The target is a toxin of the BrnT family from Alphaproteobacteria, possibly a single domain of the full protein. Its sequence is: MDIEFDPAKDVANVAKHGLSLADAAEFDLSTAVVLVDDRFDYRETRYRAFGLVGGEARCLVFAVRGATIRAISYRRAHRKEIRRHGL

The site combines a largely hydrophobic patch of strands (Val34, Val36, Tyr47, Phe62 and Val64), a helical stretch around Leu29 to Thr31, the N-terminus, and the loop at Gly66 and Ala67.

The binder is a nanobody, which starts as: QVQLVESGGGLVQAGGSLRLSCAASGFTRPIFMYHWYRQAPGKEREWVAAIFARGDYTHYADSVKGRFTISRDNAKNTVYLQMNSLKPEDTAVYYCNVDLGRRRGKPNNYWGQGTQVTVSS

Both chains are numbered sequentially, with no antibody numbering scheme. All structures and binding outcomes here are computed estimates, and none has been measured. Each variant is made from, and compared with, the reference, meaning the best design so far.

The first mutation, His59Leu, replaces a CDR2 histidine that hydrogen-bonds to target Tyr47 and lies against both that ring and Val64. It is predicted to weaken binding greatly. No reliable pose emerges, so the cause is uncertain, though leucine has neither a ring nor a polar group to offer the tyrosine.

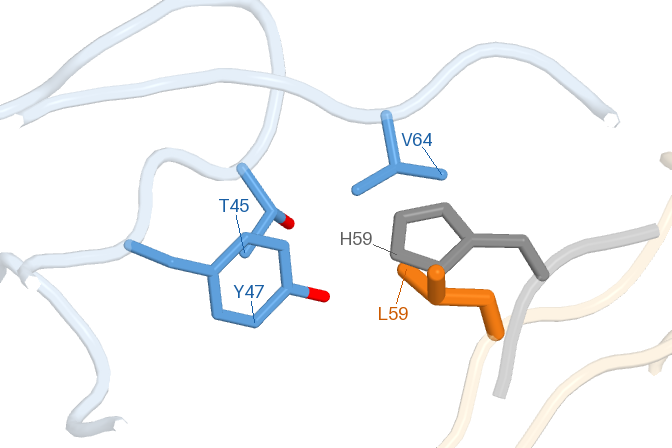
His59Leu, with the old side chain in gray, the new one in orange, and target Thr45, Tyr47 and Val64 in blue. In every panel, a dashed line is a polar contact in that particular model; the text goes by what most predictions agree on, which may be fewer bonds.

His35Glu changes a CDR1 residue that only grazes target Met1 and Gly66. The calculation strongly disfavors it and cannot place the complex with confidence. Such slight contacts do not explain the result, but a partly buried negative charge might.

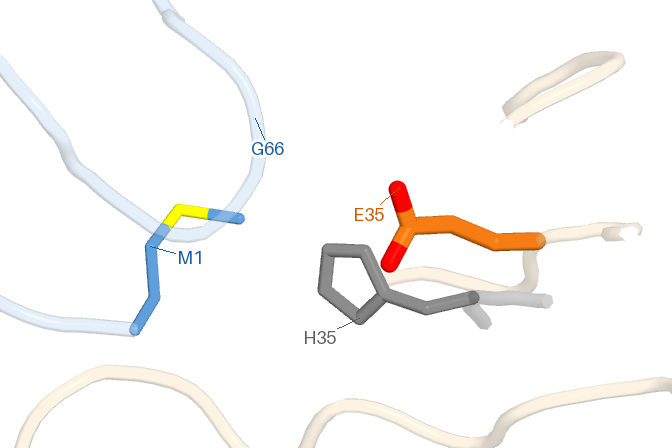
His35Glu beside target Met1 and Gly66.

Also in CDR1, Phe32Met removes a ring that rests on target Leu29, Ser30 and Ile69. This is predicted to be very harmful. Methionine keeps the first two contacts and reaches target Met1 but loses Ile69, while binder Pro107 leaves Met1. A flexible chain probably fills this hydrophobic space less well than a rigid ring.

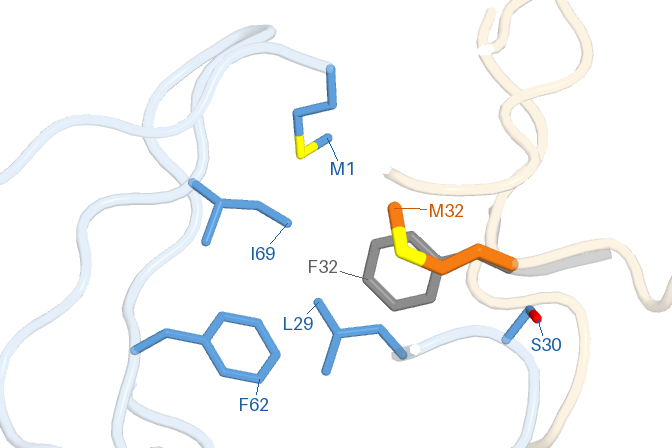
Phe32Met among target Met1, Leu29, Ser30, Phe62 and Ile69.

Tyr57Glu puts an acid in place of the CDR2 tyrosine covering target Val34, Val36 and Tyr47. Binding is predicted to be severely impaired. Glutamate retains Val36 and Tyr47 and hydrogen-bonds to the latter, but gives up Val34, and binder Pro107 again loses target Met1. The new bond apparently cannot repay the loss of hydrophobic cover.

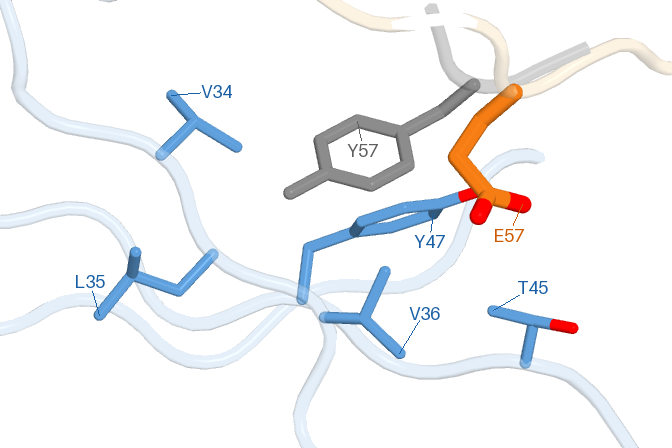
Tyr57Glu with target Val34, Val36, Thr45 and Tyr47.

Tyr57Arg brings the opposite charge to the same three target residues. It too is strongly disfavored by the calculation. There is no dependable structure to inspect, but together these variants suggest that, in the starting design, a charged chain cannot replace the ring over the valines.

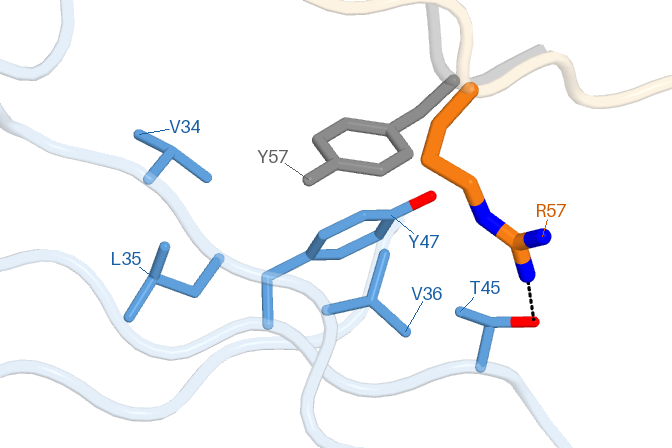
Tyr57Arg with target Val34, Val36, Thr45 and Tyr47.

In CDR3, Pro107Asp replaces a proline lying against target Met1. The mutation is predicted to be harmless but brings no gain, so the reference stays. Aspartate finds no lasting partner. Binder Arg54 and Gly101 gain hydrogen bonds to the target backbone at Leu29, and binder Arg103 gains one at Met1, perhaps offsetting packing lost at target Thr31 and Ile3.

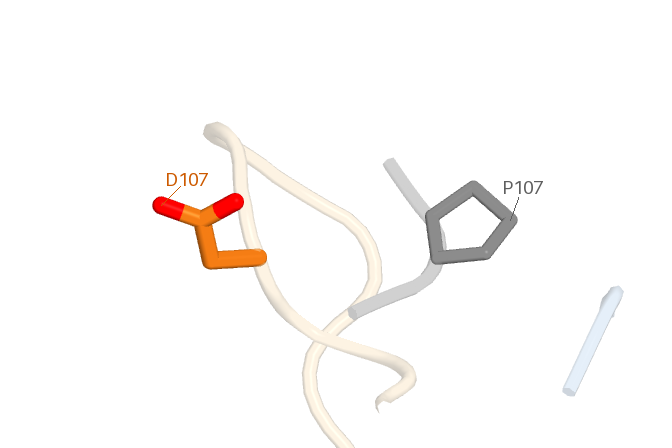
Pro107Asp, with the old binder laid onto the new pose and no target residue near enough to draw.

Asn109Tyr alters another CDR3 residue, one that hydrogen-bonds to the backbone of target Met1. Predicted binding is essentially unchanged, and the mutation is not kept. Tyrosine merely brushes Met1, and binder Phe32 loses target Ile69. The bond seems dispensable, possibly because binder Asp99 and Arg102 also hold that backbone.

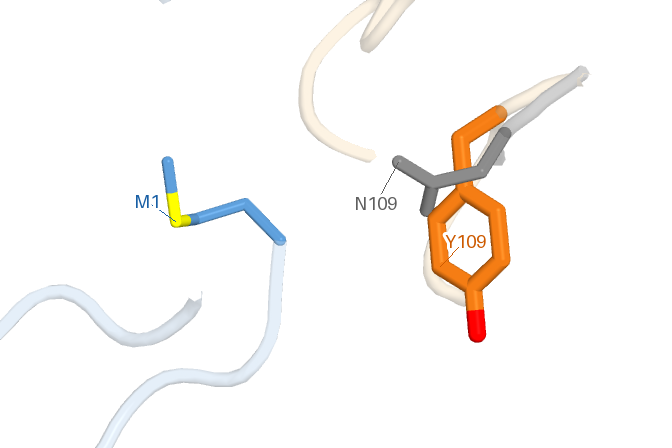
Asn109Tyr next to target Met1.

Gly55Ile adds a side chain at a CDR2 position with no consistent target contact. It is predicted to strengthen binding greatly, and this variant becomes the reference. Isoleucine settles against target Val34 and Tyr47. Binder Arg54 also gains a hydrogen bond to the backbone of target Leu29, while binder Phe32 loses target Ser30. The likely benefit is that a branched aliphatic group buries hydrophobic surface that glycine leaves open.

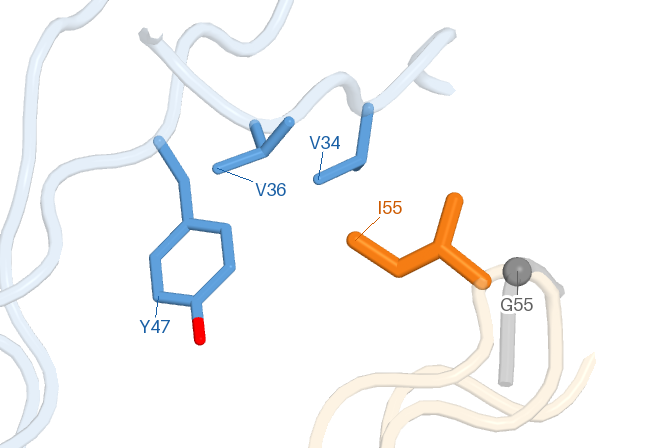
Gly55Ile with target Val34, Val36 and Tyr47.

Next door, Arg54Tyr replaces the arginine that now hydrogen-bonds to the target backbone at Leu29, Ser30 and Ala32. The calculation disfavors it heavily and yields no trustworthy pose. A bulky aromatic ring may be a poor match for this cluster of polar backbone groups.

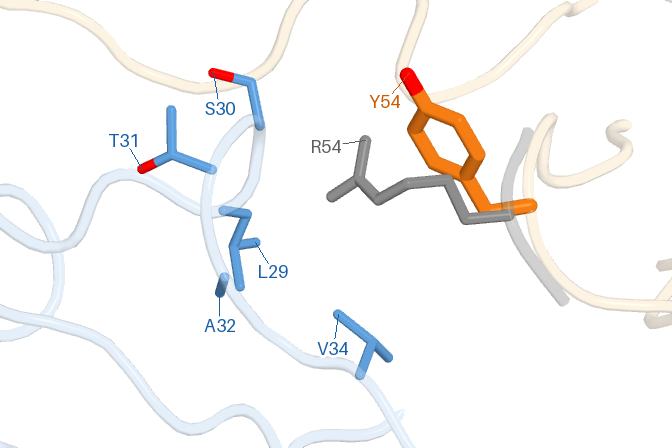
Arg54Tyr near target Leu29 to Ala32 and Val34.

Pro30Leu changes the CDR1 proline that sits on target Ser30 and Thr31. Its predicted effect is neutral, and the reference stands. Leucine keeps only Thr31. The salt bridge from binder Arg29 to target Asp28 disappears, as does the bond from binder Arg54 to target Leu29, which suggests that neither is decisive.

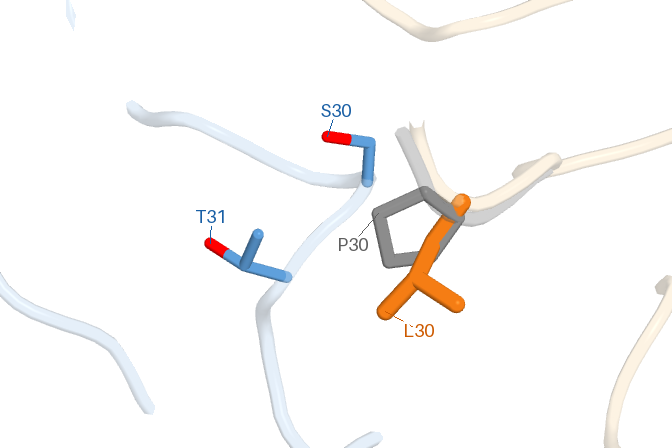
Pro30Leu beside target Ser30 and Thr31.

Ile55Trp enlarges the side chain that contacts target Val34 and Tyr47. This is predicted to impair binding sharply. Tryptophan lies on target Val33 and Val34, away from Tyr47, and the same salt bridge and hydrogen bond vanish as with Pro30Leu. Since those losses are tolerated there, the likelier cause is an indole too large for the space between Val34 and Tyr47.

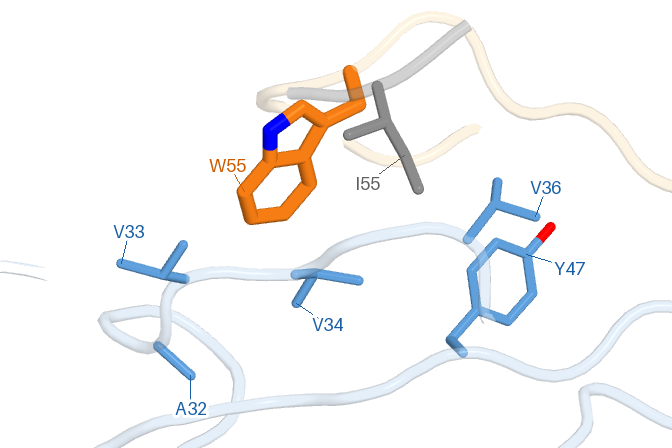
Ile55Trp with target Val33, Val34, Val36 and Tyr47.

Arg54Leu puts an aliphatic chain where arginine bonds to the backbone of target Leu29, Ser30 and Ala32. Much weaker binding is predicted. Leucine makes no persistent target contact, although binder Phe32 regains target Ser30. As with tyrosine, a large hydrophobic group probably sits badly beside polar backbone.

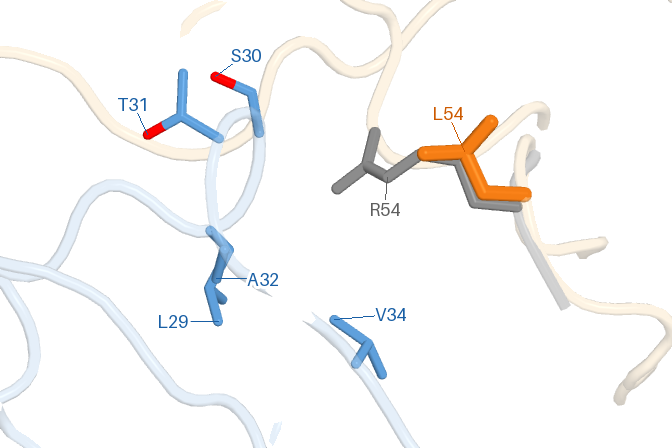
Arg54Leu near target Leu29 to Ala32 and Val34.

Tyr57Glu is now made alongside Ile55, in a reference where the tyrosine touches just target Val36 and Tyr47. It is predicted to improve binding, and the double mutant becomes the reference. Glutamate keeps both contacts and adds a hydrogen bond to Tyr47, though binder Phe32 loses target Ile69 and binder Arg54 its bond to target Leu29. Only Ile55 distinguishes this from the earlier, strongly disfavored glutamate variant. Presumably isoleucine has taken over the covering of target Val34, freeing position 57 for a polar role.

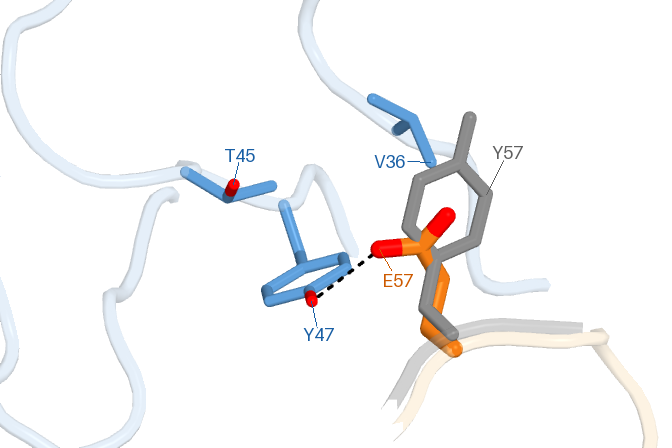
Tyr57Glu with target Val36, Thr45 and Tyr47.

Arg54Ser shortens the residue that still bonds to the backbone of target Ser30 and Ala32. The calculation finds it harmless, though no better, and arginine is retained. Serine only skims target Val34, while target Ser30 gains a hydrogen bond from binder Arg29 and loses one with binder Pro30. Arginine's bonds thus seem dispensable here. Tyrosine and leucine may suffer more from hydrophobic bulk than from missing bonds, although they are tested before Glu57 is present.

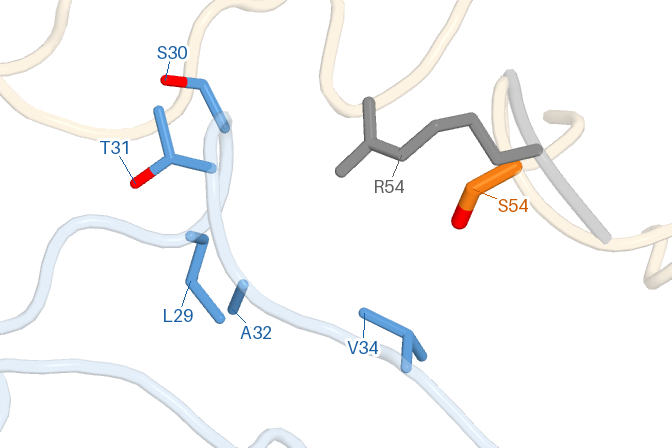
Arg54Ser near target Leu29 to Ala32 and Val34.

Pro30Asn replaces a proline that rests on target Thr31 and hydrogen-bonds through its backbone to Ser30. The mutation is predicted to be harmful. Asparagine bonds to the Ser30 backbone but abandons Thr31. Binder Arg29 and Arg54 gain hydrogen bonds, whereas binder Phe52 loses target Val34 and binder Gly101 loses target Met1. Both proline and the tolerated leucine touch Thr31, so nonpolar contact there may matter more than extra hydrogen bonds.

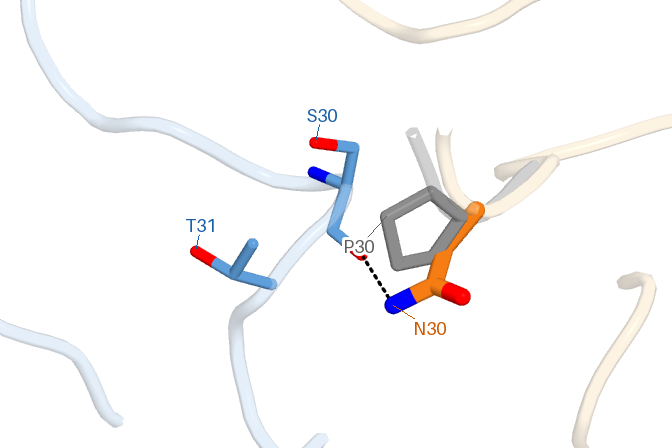
Pro30Asn beside target Ser30 and Thr31.

Gly101Met gives a side chain to a CDR3 glycine whose backbone bonds to that of target Met1. Predicted binding stays about level, and the mutation is not carried forward. Methionine nestles among target Met1, Ile3, Leu29 and Ile69, and its backbone bonds to those of Leu29 and Ser30. Losses may cancel these and other gains, since binder Pro30 loses its bond to target Ser30, and binder Phe32 and Phe52 part from target Met1 and Val34, respectively.

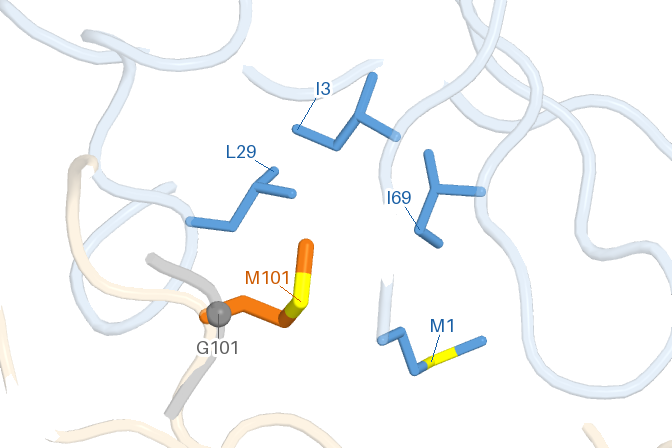
Gly101Met among target Met1, Ile3, Leu29 and Ile69.

His59Met replaces the histidine that hydrogen-bonds to target Tyr47 and packs against it and Val64. The calculation strongly disfavors the change. Methionine holds only Val64, and several contacts shift elsewhere. With leucine also disfavored, histidine's polar ring against Tyr47 looks like the important feature.

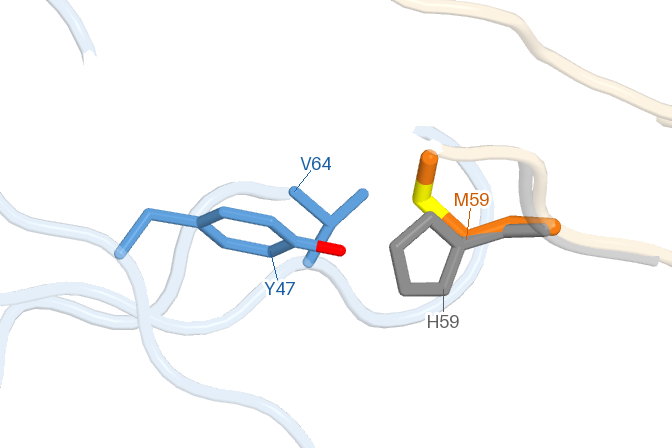
His59Met with target Tyr47 and Val64.

The best design overall carries Gly55Ile and Tyr57Glu and is predicted to bind far better than the starting nanobody. Its sequence is: QVQLVESGGGLVQAGGSLRLSCAASGFTRPIFMYHWYRQAPGKEREWVAAIFARIDETHYADSVKGRFTISRDNAKNTVYLQMNSLKPEDTAVYYCNVDLGRRRGKPNNYWGQGTQVTVSS

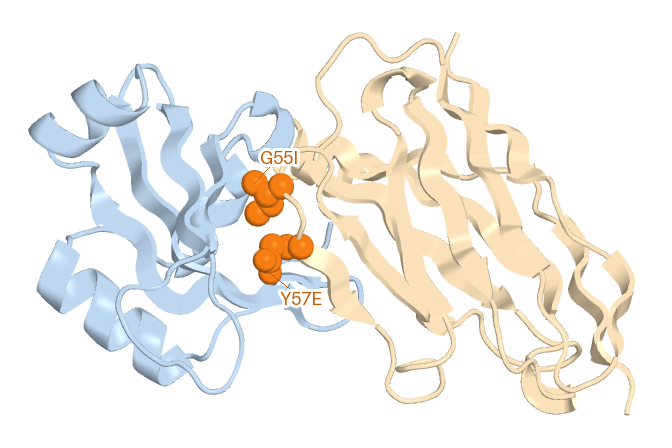
The final complex, with the target in pale blue, the binder in pale orange, and the Ile55 and Glu57 side chains as orange spheres.

Against this target, the predictions favor a CDR2 that covers the hydrophobic strands while offering hydrogen bonds to target Tyr47. On the binder, that means a medium-sized branched aliphatic residue at 55 and histidine at 59, alongside the untested Phe52. Position 57 does better with glutamate once Ile55 covers target Val34, and with tyrosine when 55 is glycine. Facing the target's helix, the calculation prefers an aromatic ring at binder position 32, a nonpolar residue at 30, and arginine or a small polar serine at 54. CDR3 holds the target's N-terminus and tolerates the mutations tried at 101, 107 and 109 without predicted gain.

The predictions argue against glutamate at binder position 35, asparagine at 30, large hydrophobic residues at 54, tryptophan at 55, and nonpolar chains in place of the rings at 32 and 59. They also disfavor a charge at 57 while position 55 offers no hydrophobic cover.